Scientist: The target is protease synthase and sporulation protein PAI 2, and the binder is a nanobody.

Target sequence: MFVPASFAETDTAKLHEFMRRYSFAVLTTHGADGLTANHLPLLLDAEAGPRGRLFGHMARANPQWRQAGGEALAVFSGPHTYVSPTWYEEEGTVPTWNYVAVHAYGRFQIVEDDDELLEILRRSVATYESTMPAPWSFDDSAASVRGQLKAIVGFHVEITRLEGKWKLNQNHPERRRRRVAEELESRDDADSVAIAELMRQSLE

Starting nanobody: QVQLQESGGGLVQAGGSLRLSCVASGRTSGLASMVWFRQAPGKERKFVAAIIFGFLKYAESVKGRFTISRDNAKNTVHLQMNSLKPEDTAVYYCHSIDYRESKNYWGKGTQVTVSS

Where is the site?

Colleague: It spans the target's helical stretches around E17 to R21 and E119 to S130, plus the loop from T131 to D140. Numbering runs sequentially along each chain, without an antibody scheme. All structures and binding effects here are computed, not measured in a laboratory.

Scientist: In the binder's CDR1, S33 hydrogen-bonds to target S130. Does S33I bring stronger binding?

Colleague: Yes, stronger binding is predicted. I33 packs on target A126, so a nonpolar contact apparently outweighs the lost bond, even though binder V35 and S102 also lose contacts. This mutant becomes the parent, our best design so far.

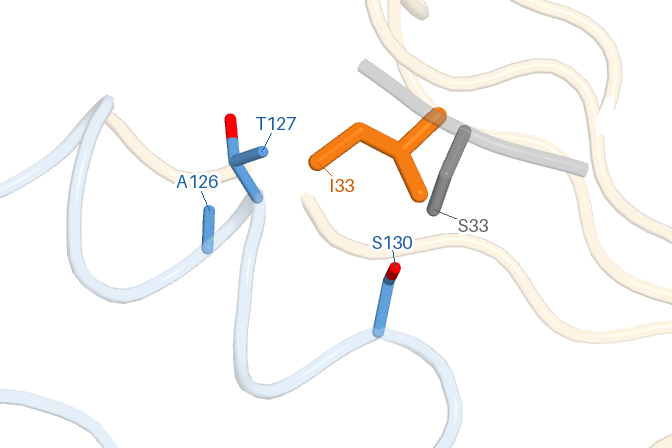
S33I near target A126, T127 and S130, with the old side chain gray, the new one orange and target residues blue. Here and below, any dashes link polar atoms that lie close in one sampled model; the description keeps to bonds found in a majority of the models.

Scientist: Y99 in CDR3 hydrogen-bonds to target E119 and lies against R122, R123 and A126. Does the Y99V mutant outperform the parent?

Colleague: No, it underperforms in the prediction. Valine keeps only R122 and R123, and binder R100 loses its salt bridge to E119. The shorter side chain probably lacks the reach.

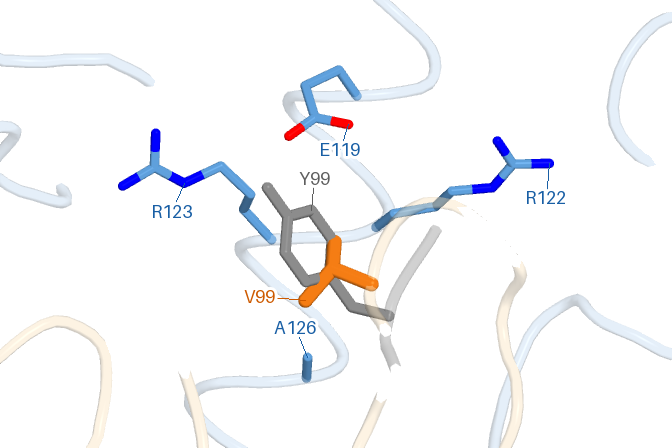
Y99V with target E119, R122, R123 and A126.

Scientist: S102 in CDR3 grazes target R122, S137, F138 and D140. Is binding better after S102N, or not?

Colleague: Not better; the computed result is about the same. Asparagine hydrogen-bonds to the target's F138 backbone without evident benefit, so the parent stays.

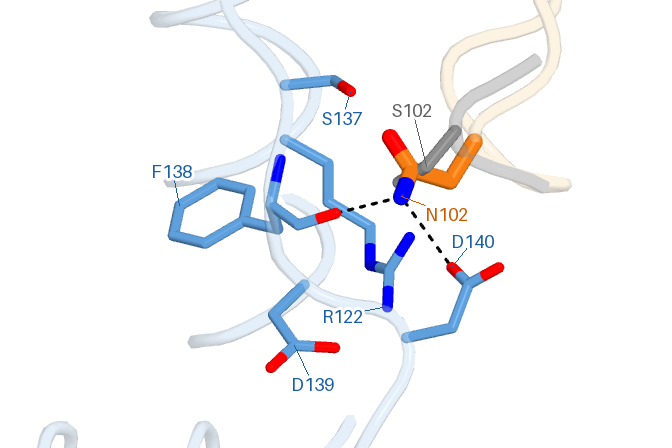
S102N with target R122 and S137 to D140.

Scientist: F53 in CDR2 rests on target R123, and its backbone bonds to R20. How would binding shift with F53R?

Colleague: It would likely weaken greatly. No reliable pose emerges, perhaps because a positive charge is unwelcome beside the target's arginines.

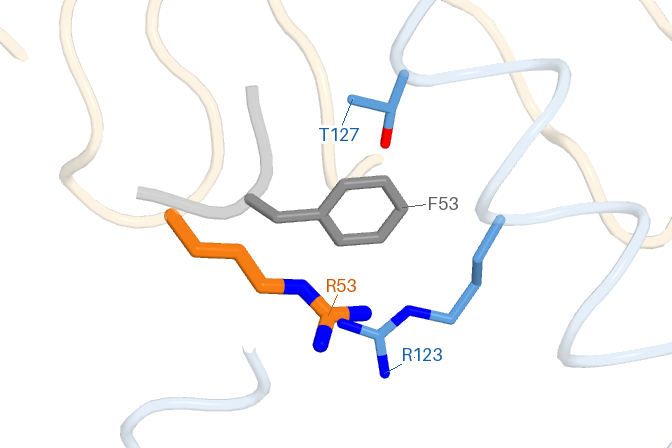
F53R overlaid on the parent's pose, with target R123 and T127.

Scientist: F55 in CDR2 covers target E17, R20 and R21, while R100 in CDR3 pairs with E119. What are F55Y and R100F together likely to do?

Colleague: Likely diminish binding sharply, with no dependable placement. Phenylalanine cannot form the salt bridge, but the added hydroxyl at 55 could also matter.

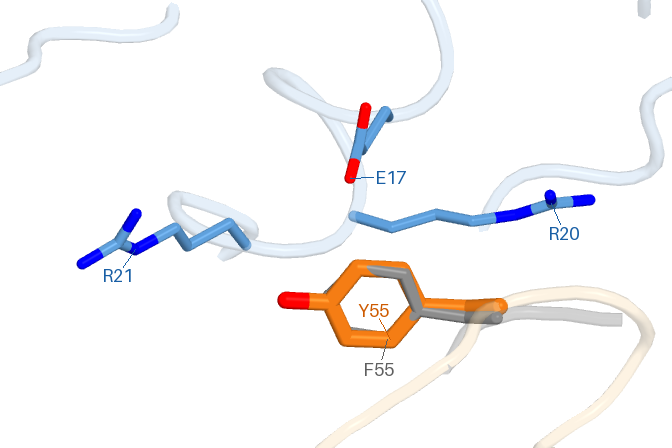
F55Y with target E17, R20 and R21.

Scientist: G54 in CDR2 just brushes target R20, and S102 skims R122 and the loop. Compared with the parent, do G54S and S102T improve binding?

Colleague: No, predicted binding declines. S54 hydrogen-bonds to R20 and T102 packs on R122, but binder K63 comes near target R21. That repulsion may contribute, though neither replacement can be singled out.

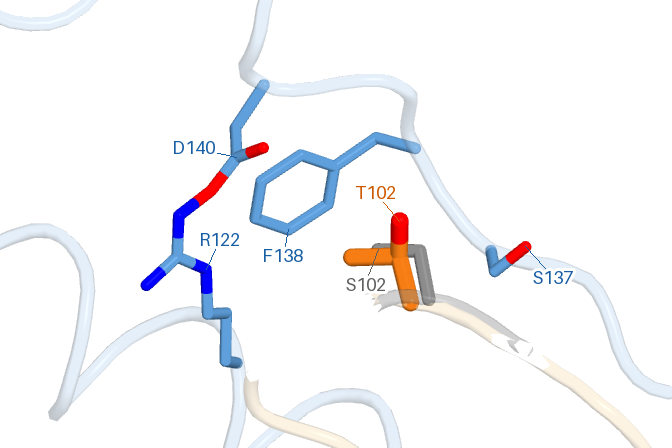
S102T with target R122, S137, F138 and D140.

Scientist: Take R100, the partner of target E119, and the lightly touching S102. Do R100I and S102R bring stronger binding?

Colleague: No, modelled binding weakens greatly and the pose is uncertain. Isoleucine cannot pair with E119, and the new arginine may repel target R122. Either could be responsible.

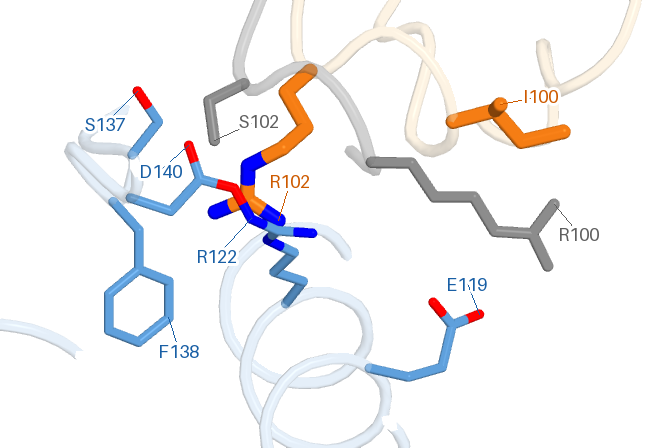
S102R and R100I overlaid on the parent's pose, with target E119, R122, S137, F138 and D140.

Scientist: I52 in CDR2 sits against target T127 and S130. Does the I52A mutant outperform the parent?

Colleague: No, it is predicted to fall far short, with no trustworthy pose. Alanine is probably too small to fill that space.

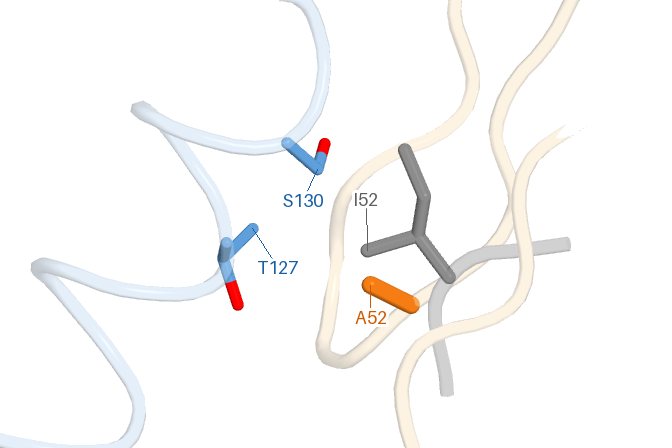
I52A with target T127 and S130.

Scientist: Is binding better with I52L at that same spot, or not?

Colleague: It's predicted to be worse. Leucine keeps target S130 but loses T127, and binder K63 approaches target R21. The two side chains are equal in size, so isoleucine's branching near the backbone seems to matter.

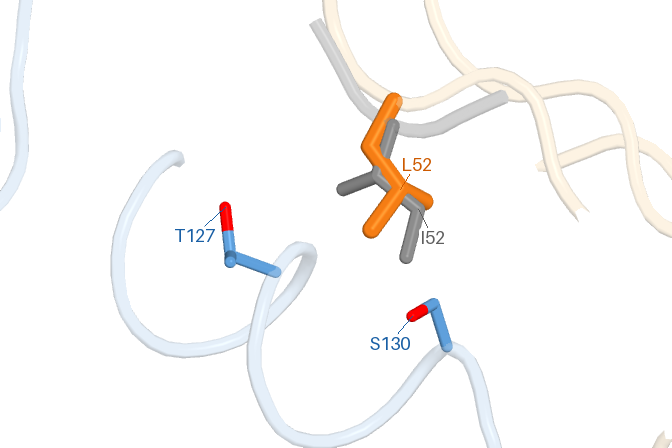
I52L with target T127 and S130.

Scientist: V35 in CDR1 now makes only faint contact with target S130. How would binding shift with V35F?

Colleague: It would likely weaken a great deal. The binder has no convincing placement, and the ring may simply be too bulky there.

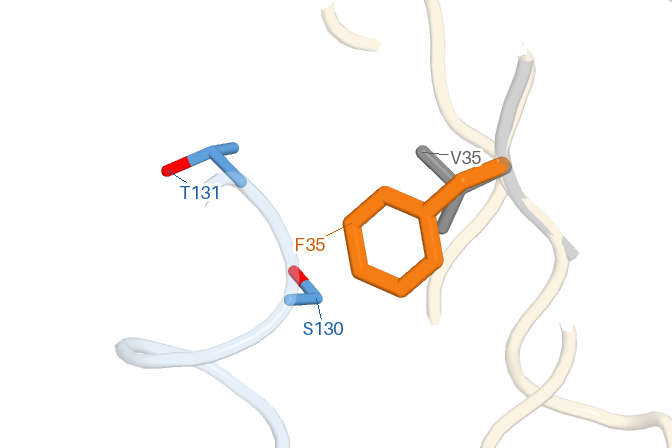
V35F overlaid on the parent's pose, with target S130 and T131.

Scientist: Return to F53, beside target R20 and R123. What is F53K likely to do?

Colleague: Likely diminish binding severely, again without a reliable pose. Like arginine, lysine removes the ring and brings positive charge to a positive patch, which may explain both results.

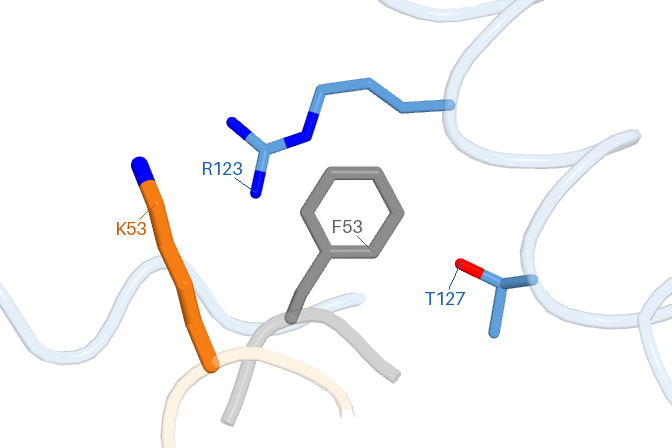
F53K overlaid on the parent's pose, with target R123 and T127.

Scientist: F55 lies over target E17, R20 and R21, and N104 in CDR3 hardly reaches P135 and S137. Against the parent, do F55L and N104H improve binding?

Colleague: Yes, predicted binding improves, and this is the new parent. L55 keeps the same partners, while H104 packs on P135. Binder V35 regains target S130 and the L56 backbone bonds to R21, although K57 leaves T131 and Y99 loses its hydrogen bond to E119. A closer fit may explain the gain, but neither replacement is tested alone.

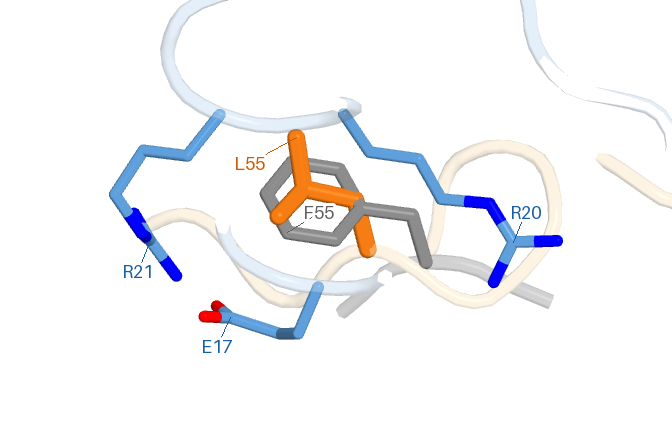
F55L with target E17, R20 and R21.

Scientist: F53 still meets target R20 and R123, and H104 rests on P135. Do F53S and H104F bring stronger binding?

Colleague: No, computed binding is much weaker. F104 touches both P135 and S137, while S53 keeps the backbone bond to R20 but loses R123. The missing ring at 53 is a plausible cause, though F104 may share the blame.

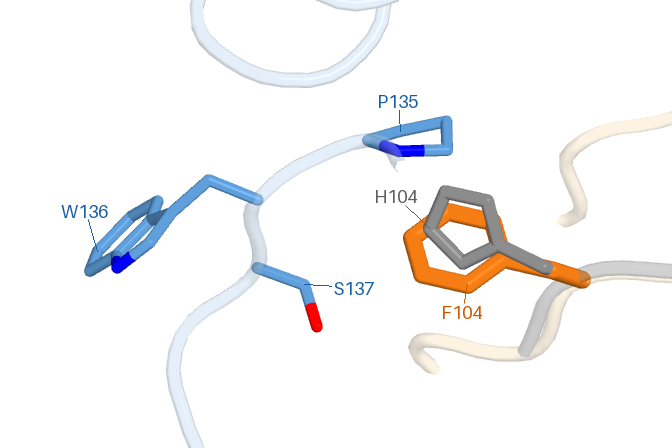
H104F with target P135, W136 and S137.

Scientist: With F53 on target R123 and L55 on E17, R20 and R21, does a mutant with F53L and L55I outperform the parent?

Colleague: No, it underperforms badly in the prediction, and its placement is unresolved. Both positions stay hydrophobic, so shape probably counts at one or both.

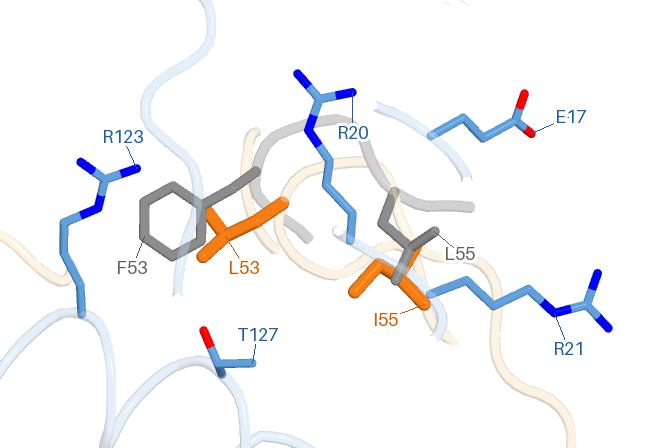
L55I and F53L with target E17, R20, R21, R123 and T127.

Scientist: G54 grazes target R20, and Y99 packs on E119, R122 and R123. Is binding better after G54P and Y99V, or not?

Colleague: It's predicted to be far worse, with no credible pose. Y99V already hurts on its own in the earlier parent, and proline may also strain the CDR2 backbone.

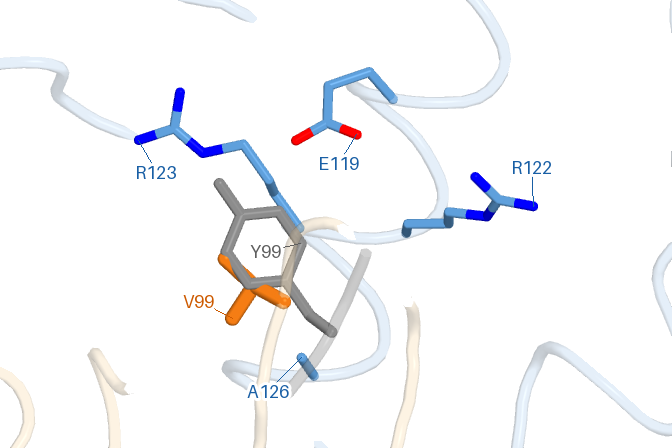
Y99V with target E119, R122, R123 and A126.

Scientist: How would binding shift with L55S, at the position covering target E17, R20 and R21?

Colleague: It would likely weaken. Serine hydrogen-bonds to E17 and still touches R20, and binder H104 bonds to target S137. But the packing on R21 and the L56 backbone bond to it disappear, and binder K63 moves near that arginine. The new bonds apparently cannot make up for that.

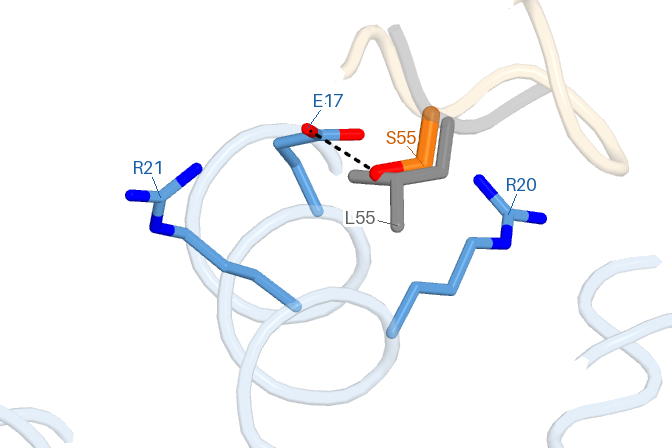
L55S with target E17, R20 and R21.

Scientist: G54 only brushes target R20, as S102 does R122, S137, F138 and D140. What are G54D and S102N likely to do?

Colleague: Likely enhance binding, so both carry forward. N102 packs on R122 and D140 and bonds to the F138 backbone. Binder I97 gains target A126, while F53 loses its backbone bond to R20 and Y99 leaves R122. D54 makes little contact with R20, though its negative charge may suit the nearby arginines. S102N alone makes no clear difference in an earlier parent, and G54D is never isolated, so the credit goes to the pair.

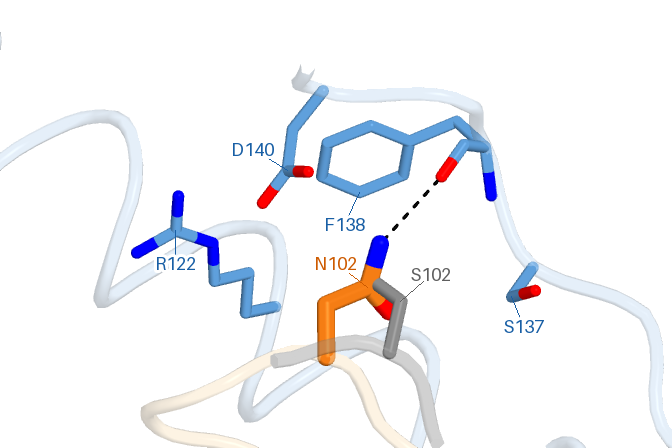
S102N with target R122, S137, F138 and D140.

Scientist: Which design is best overall?

Colleague: That one, carrying S33I, G54D, F55L, S102N and N104H. Its interface is modelled with confidence, and it is predicted to bind far better than the start.

Final nanobody: QVQLQESGGGLVQAGGSLRLSCVASGRTSGLAIMVWFRQAPGKERKFVAAIIFDLLKYAESVKGRFTISRDNAKNTVHLQMNSLKPEDTAVYYCHSIDYRENKHYWGKGTQVTVSS

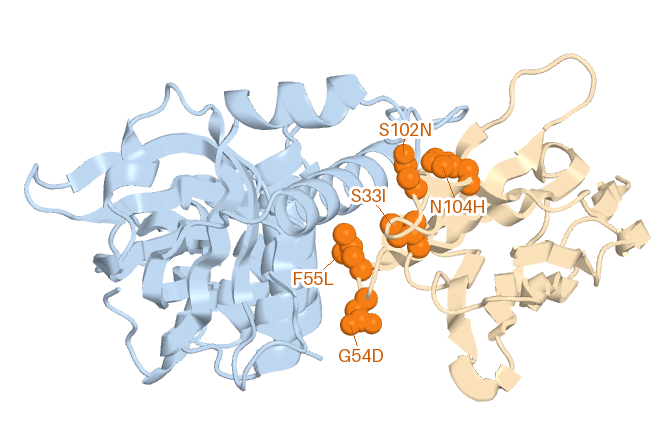
The final complex, with the target pale blue, the binder pale orange and side chains that differ from the start as orange spheres.

Scientist: What does this target want from a binder?

Colleague: The predictions favor well-fitted nonpolar side chains along its helices: binder I33 and I97 on target A126, a compact V35 on S130, I52 on T127, an aromatic F53 on R20 and R123, and L55 on R20 and R21. At target E119, they favor the long Y99 and probably the R100 salt bridge, though R100 is only replaced alongside other changes.

The target's loop is held by framework F37, F47 and R45, which go untested, and by H95 and H104 on P135. The polar N102 and acidic D54 are favored together.

The predictions argue against positive charge at binder position 53, bulk at 35, a smaller or differently branched residue at 52, and trading the packing at 55 or 99 for a short side chain. An extra hydrogen bond alone is no assurance of better predicted binding.